Biochemist: How does a nanobody grip a surface where greasy side chains lie among charged ones, across both helices and strands? It has to cover the first kind without stranding the second away from water. The target is a predicted HicB-family nuclease of the RNase H fold from Candidatus Kentron sp. TC, possibly just one domain of it.

The target sequence is MNQFTVILEQDEDGAWVSGCPLIPGCISQGKTRTDAIANIRETIRLCLEVRAEREMASNIETLQLEIAA

The starting nanobody, numbered sequentially rather than by an antibody scheme, is QVQLQESGGGLVQAGGSLRLSCAASGNIRHILEVGWYRQAPGKERELVASIHIAGYTNYADSVKGRFTISRDNAKNTVYLQMNSLKPEDTAVYYCAALDMFRYTFGQYREKRYDYWGQGTQVTVSS

Structural biologist: Every structure and binding effect here is computed by a model, not measured. The starting nanobody has no reliable placement on the target, so its contacts are unknown.

Biochemist: The first step puts p.Tyr56Pro in the binder's CDR2 and p.Arg109Met in CDR3. Is predicted binding better, worse or the same?

Structural biologist: Worse. The variant has no reliable placement either, so contacts cannot say why.

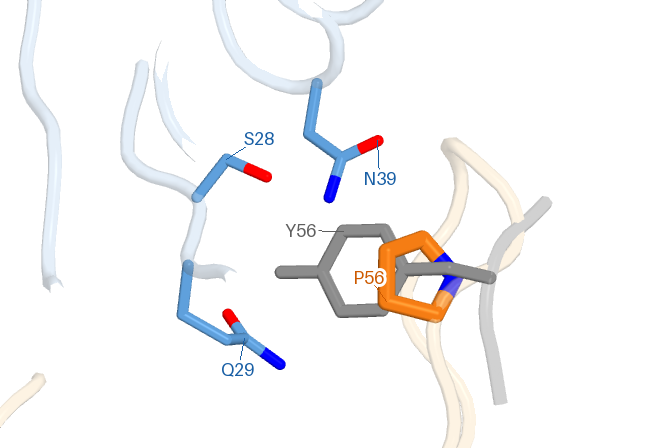
Binder substitution p.Tyr56Pro with target Ser28, Gln29 and Asn39; in close-ups the old side chain is gray, the new one orange and target residues blue. Only one of the repeated predictions is pictured each time, with dashes for its possible hydrogen bonds; the discussion ignores those that don't recur across predictions.

Biochemist: Do p.His30Trp in CDR1, p.His52Tyr in CDR2 and p.Arg109Gln compromise recognition?

Structural biologist: Yes, predicted recognition suffers. Two rings grow and a charge goes, but the docking stays uncertain.

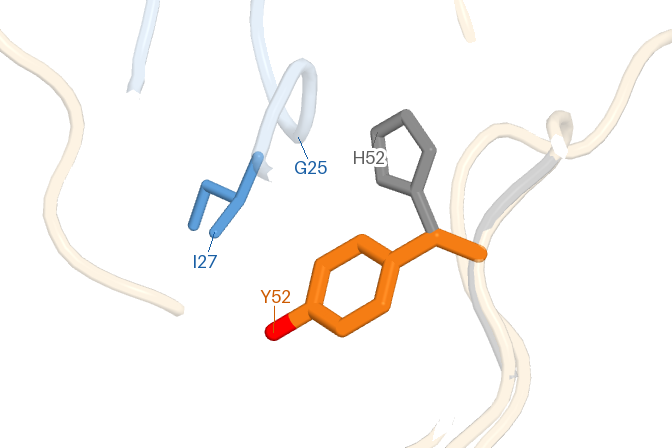
Binder p.His52Tyr with target Gly25 and Ile27, the old binder overlaid on the new pose.

Biochemist: Is p.Tyr56Phe with p.Arg109Glu a gain-of-affinity pair?

Structural biologist: No, modelled affinity falls. A hydroxyl is removed and a charge reversed, with no dependable complex to interpret.

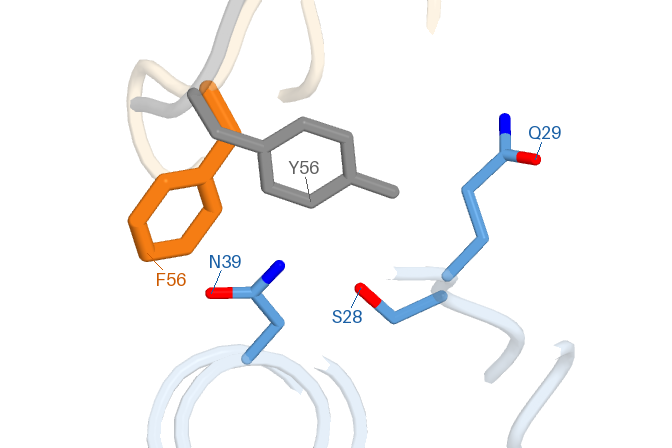
Binder p.Tyr56Phe with target Ser28, Gln29 and Asn39.

Biochemist: Do p.Ala54His and p.Asn58Ser in CDR2, with p.Phe101Trp in CDR3, hurt binding?

Structural biologist: Yes, they are predicted to. The orientation is again unresolved, and the starting sequence remains the working design.

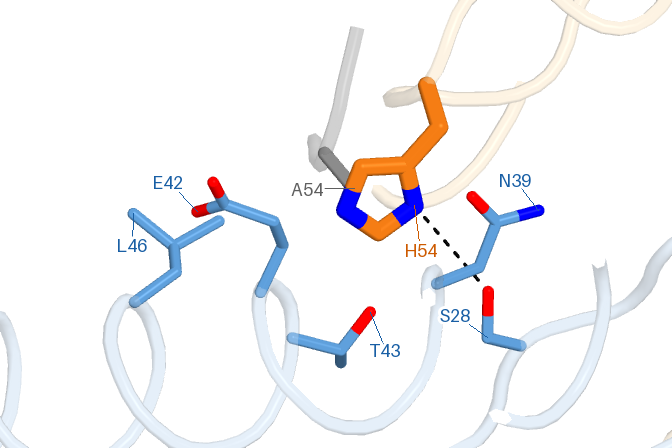
Binder p.Ala54His with target Asn39, Glu42, Thr43 and Leu46.

Biochemist: How would you classify p.Glu33Gln in CDR1 with p.Leu98Ile and p.Arg109Met in CDR3: enhancing, neutral or detrimental?

Structural biologist: Enhancing, in the prediction, and this becomes the working design. A defined complex appears, with binder Met109 against target Glu9, Asp11 and Val17. Its flexible, nonpolar chain plausibly suits the valine. Binder Gln33 and Ile98 make no consistent contact, but may shape the loops. Methionine cannot take sole credit, since it also featured in the unsuccessful first step.

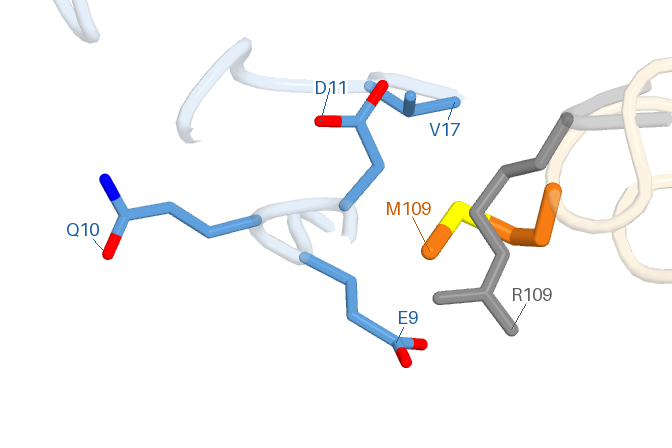
Binder p.Arg109Met with target Glu9, Asp11 and Val17.

Biochemist: In that complex, CDR3's Phe105 covers target strand residues Ile7, Glu9, Val17, Ser18 and Gly19. Binder Tyr108 lies on target Val17, Ile27 and Gln29, hydrogen-bonding to the glutamine. Is binding better, worse or the same with p.Phe105Tyr and p.Tyr108Thr?

Structural biologist: Far worse, as modelled, and the defined complex is lost. Either burying a new hydroxyl or removing a ring could spoil this largely nonpolar patch.

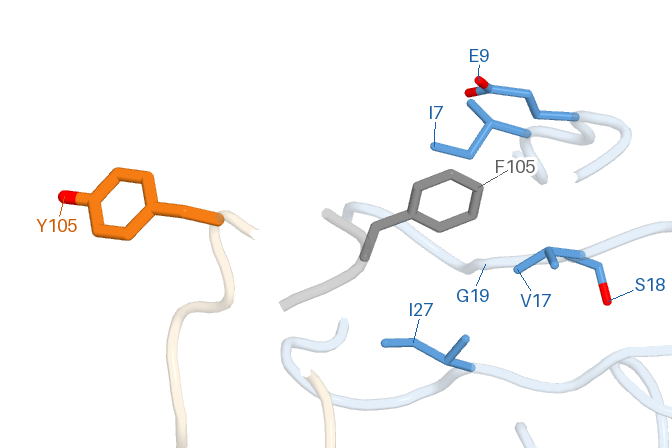
Binder p.Phe105Tyr, overlaid on the earlier pose, with target Ile7, Glu9, Val17 and Gly19.

Biochemist: Binder Leu32 in CDR1 touches target Ile27, Ile53 in CDR2 touches target Leu46, and Phe101 meets target helix residues Val50, Arg51 and Arg54. Do p.Leu32Ile, p.Ile53Val and p.Phe101Leu compromise recognition?

Structural biologist: Yes, computed recognition declines and the placement becomes uncertain. All three stay hydrophobic, which suggests that shape and reach matter too.

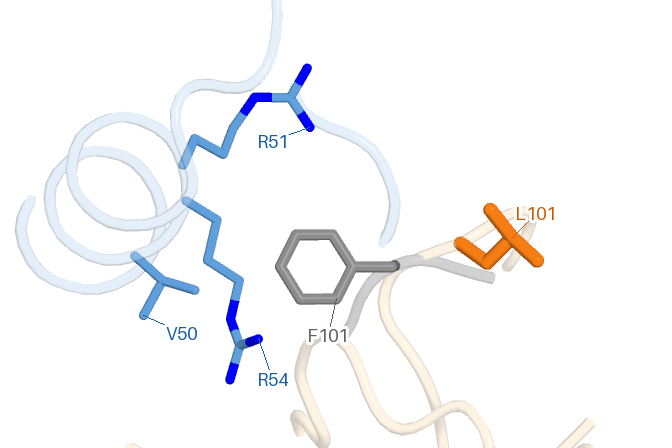
Binder p.Phe101Leu with target Val50, Arg51 and Arg54.

Biochemist: CDR3's Tyr103 makes a backbone-to-backbone hydrogen bond with target Gly25. Is p.Tyr103Thr a gain-of-affinity substitution?

Structural biologist: Yes, predicted affinity improves greatly, and the working design adopts it. Thr103 only grazes target Gly25 and Ile27, while binder Met100 gains contact with Gly25. Binder His30 leaves target Val50, and binder Tyr56 loses target Ser28 and a hydrogen bond to the Gln29 backbone. These contacts hardly explain the gain; perhaps a smaller side chain lets CDR3 settle more comfortably.

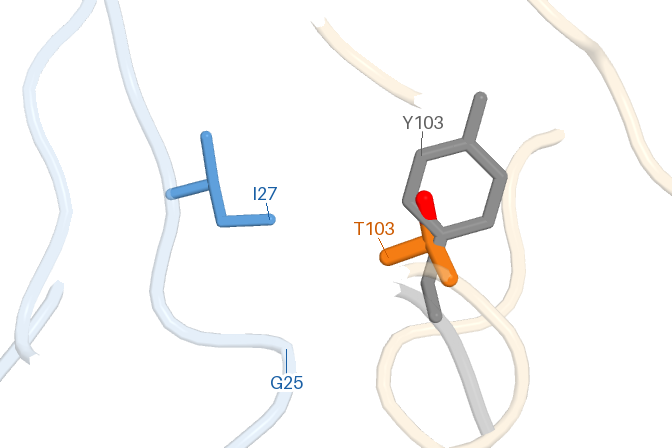
Binder p.Tyr103Thr with target Gly25 and Ile27.

Biochemist: Binder Phe101 still rests on the helix, and Phe105 and Tyr108 on the strands. Do p.Phe101Leu, p.Phe105Trp and p.Tyr108Arg hurt binding?

Structural biologist: Yes, severely in the model, leaving no trustworthy complex. Three aromatic contacts change together, so the blame cannot be divided.

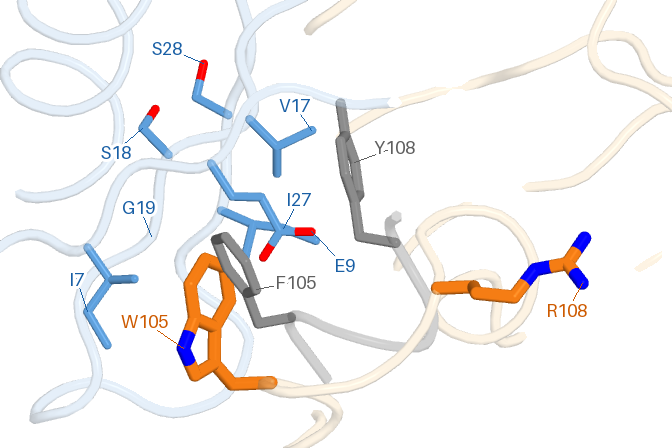
Binder p.Phe105Trp and p.Tyr108Arg with target Ile7, Val17, Gly19 and Ile27.

Biochemist: Take p.Tyr108Arg alone, replacing the ring over target Val17, Ile27 and Gln29. Enhancing, neutral or detrimental?

Structural biologist: Strongly detrimental to predicted affinity, and enough by itself to unsettle the docking. A flexible, charged chain is probably a poor cover for valine and isoleucine.

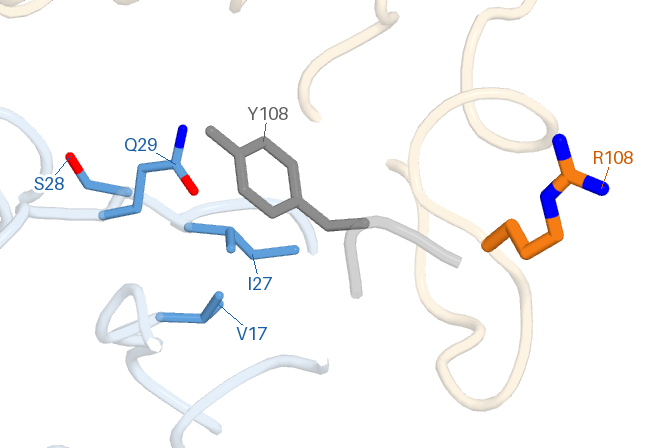
Binder p.Tyr108Arg, overlaid on the earlier pose, with target Val17, Ile27 and Gln29.

Biochemist: And is p.Tyr108Ser, at that same contact, better, worse or the same?

Structural biologist: Far worse by prediction, again without a settled placement. Serine is uncharged and keeps a hydroxyl, so the common problem seems to be losing the broad ring.

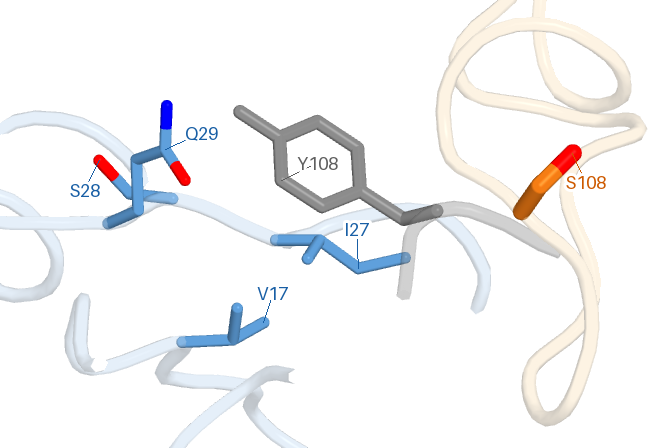
Binder p.Tyr108Ser, overlaid on the earlier pose, with target Val17, Ile27 and Gln29.

Biochemist: Do p.Ile53Phe, p.Phe101Arg and p.Tyr108Asn compromise recognition? The old residues touch target Leu46, the helix around Val50, and the strands, respectively.

Structural biologist: Yes, modelled recognition drops sharply and no clear complex remains. Losing the tyrosine could suffice, though the new arginine might also be repelled by target Arg51 and Arg54.

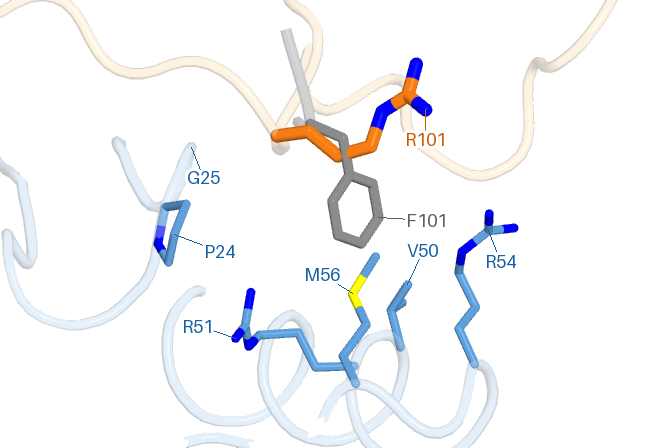
Binder p.Phe101Arg with target Val50, Arg51, Arg54 and Met56.

Biochemist: CDR1's Val34 has no regular target partner, and binder Tyr56 touches target Asn39. Is p.Val34Thr with p.Tyr56Pro a gain-of-affinity pair?

Structural biologist: Yes, computed affinity improves, and both join the working design. Thr34 remains off the interface and Pro56 keeps the Asn39 contact. The backbone of binder Thr57 gains a hydrogen bond to target Lys31, and binder Lys64 no longer sits near that like charge. Proline may hold CDR2 in a helpful shape, though its effect isn't isolated. It appeared in the unsuccessful first step too, so context seems to matter.

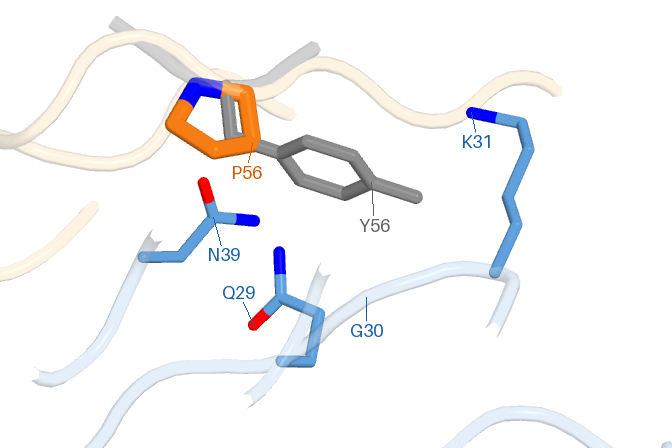
Binder p.Tyr56Pro with target Gln29, Lys31 and Asn39.

Biochemist: CDR1's Arg29 forms salt bridges with target Glu49 and Glu53 and leans on Val50. Binder Pro56 meets target Asn39, and Phe105 spans the strands. Do p.Arg29Pro, p.Pro56Met and p.Phe105Leu hurt binding?

Structural biologist: Yes, predicted binding is much weaker. Pro29 keeps Val50 but loses the salt bridges, and Leu105 reaches only target Val17. Met56 still touches Asn39, but binder Thr57 loses its hydrogen bond. Any of these losses could contribute.

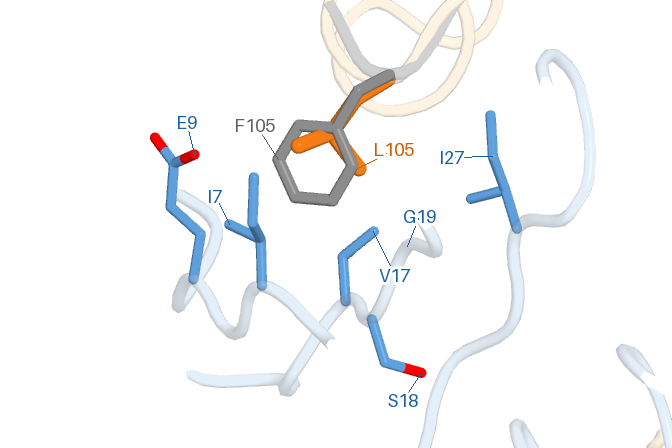
Binder p.Phe105Leu with target Ile7, Glu9, Val17 and Gly19.

Biochemist: Neither Ile28 in CDR1 nor Gln107 in CDR3 consistently meets the target. How do you classify p.Ile28Val with p.Gln107Ala?

Structural biologist: About neutral for modelled affinity. The shorter side chains make no lasting contact either, presumably why little changes. The pair isn't kept.

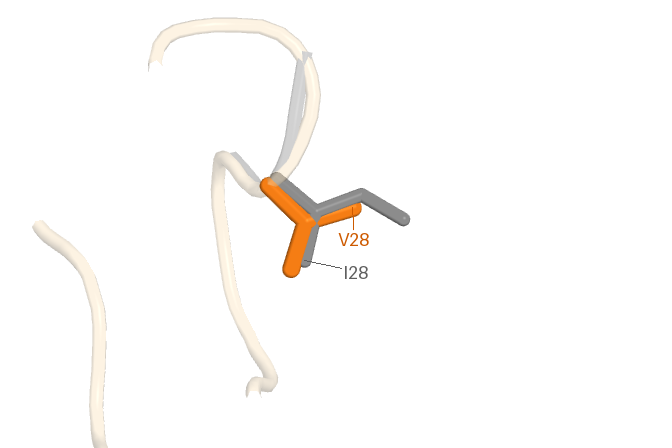
Binder p.Ile28Val, with no target residue close enough to draw.

Biochemist: Is p.Arg29Tyr better, worse or the same, replacing the partner of target Glu49, Val50 and Glu53?

Structural biologist: Far worse, the model predicts. Tyrosine merely brushes Val50, and both salt bridges vanish. Like proline, it lacks the positive charge these glutamates appear to favor.

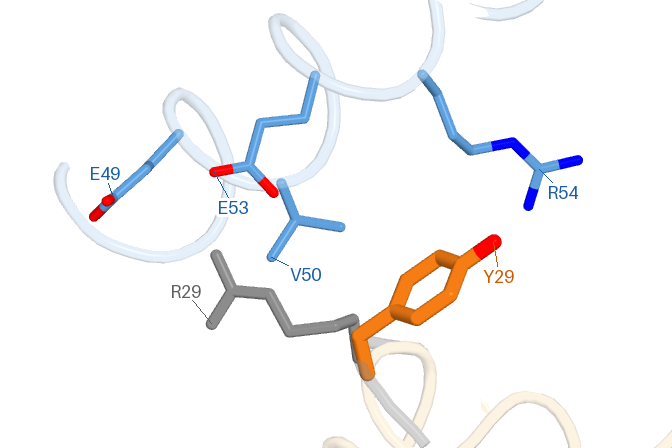
Binder p.Arg29Tyr with target Glu49, Val50 and Glu53.

Biochemist: Binder His30 lies against target Arg54, and Met109 against target Glu9, Asp11 and Val17. Do p.His30Ala and p.Met109Leu compromise recognition?

Structural biologist: Yes, predicted recognition weakens. Leucine keeps the same partners, but alanine scarcely reaches Arg54, and binder Thr57 loses its bond to target Lys31. The missing histidine ring may matter, though a poorer fit of branched leucine is also possible.

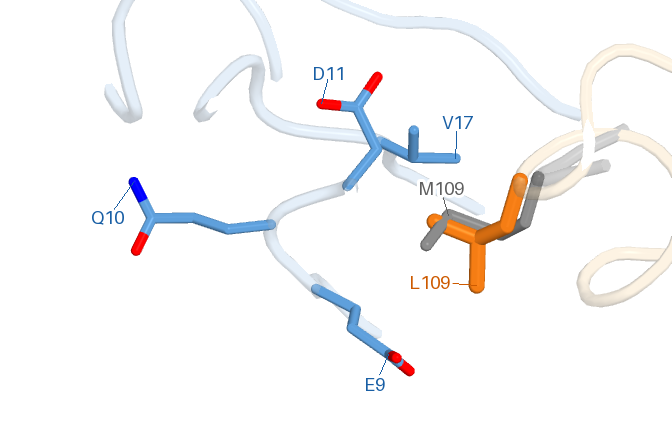
Binder p.Met109Leu with target Glu9, Asp11 and Val17.

Biochemist: Binder Leu32 now lightly touches target Gly25, Ile27 and Thr43, and the Thr57 backbone bonds to target Lys31. Is p.Leu32Arg with p.Thr57Ile a gain-of-affinity pair?

Structural biologist: No, computed affinity falls steeply and the placement becomes unreliable. Arginine may force a charge into a confined, uncharged spot. Isoleucine could in principle keep a backbone bond, but its share is unknown.

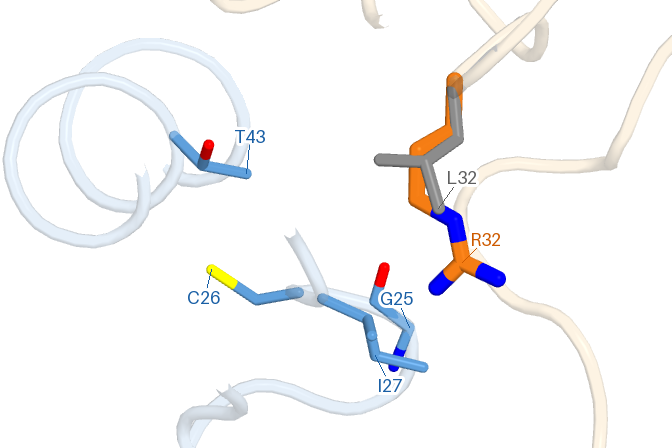
Binder p.Leu32Arg, overlaid on the earlier pose, with target Gly25, Ile27 and Thr43.

Biochemist: Which design comes out best overall?

Structural biologist: The working design carrying p.Glu33Gln, p.Val34Thr, p.Tyr56Pro, p.Leu98Ile, p.Tyr103Thr and p.Arg109Met. It is predicted to bind far better than the start, with a confidently modelled interface.

Its sequence is QVQLQESGGGLVQAGGSLRLSCAASGNIRHILQTGWYRQAPGKERELVASIHIAGPTNYADSVKGRFTISRDNAKNTVYLQMNSLKPEDTAVYYCAAIDMFRTTFGQYMEKRYDYWGQGTQVTVSS

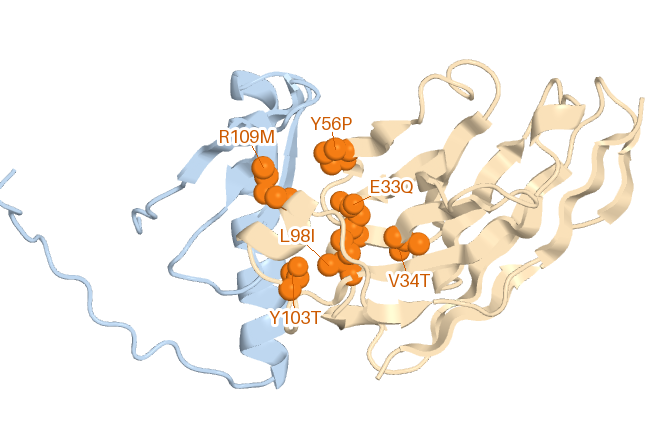
The whole final complex, with the target pale blue, the binder pale orange and side chains that differ from the start as orange spheres.

Biochemist: So what does this target want from a binder?

Structural biologist: The predictions favor nonpolar cover on its strands, supplied by binder Phe105, Tyr108 and Met109 around target Val17. On the helix they favor binder Arg29 paired with target Glu49 and Glu53, hydrophobic Ile53, Met100 and Phe101 over target Leu46, Cys47 and Val50, and His30 against target Arg54. In CDR2, His52 and the Thr57 backbone supply hydrogen bonds to the target's Ile27 backbone and Lys31, while Ala54 and Pro56 meet target Glu42 and Asn39.

Single substitutions give the firmest predicted preferences: the tyrosine ring at binder position 108, arginine at 29, and small threonine over tyrosine at 103. Avoid giving up that ring or that charge. Less certainly, because they came only in combination, the predictions also disfavor replacing either phenylalanine or putting a charge at binder position 32.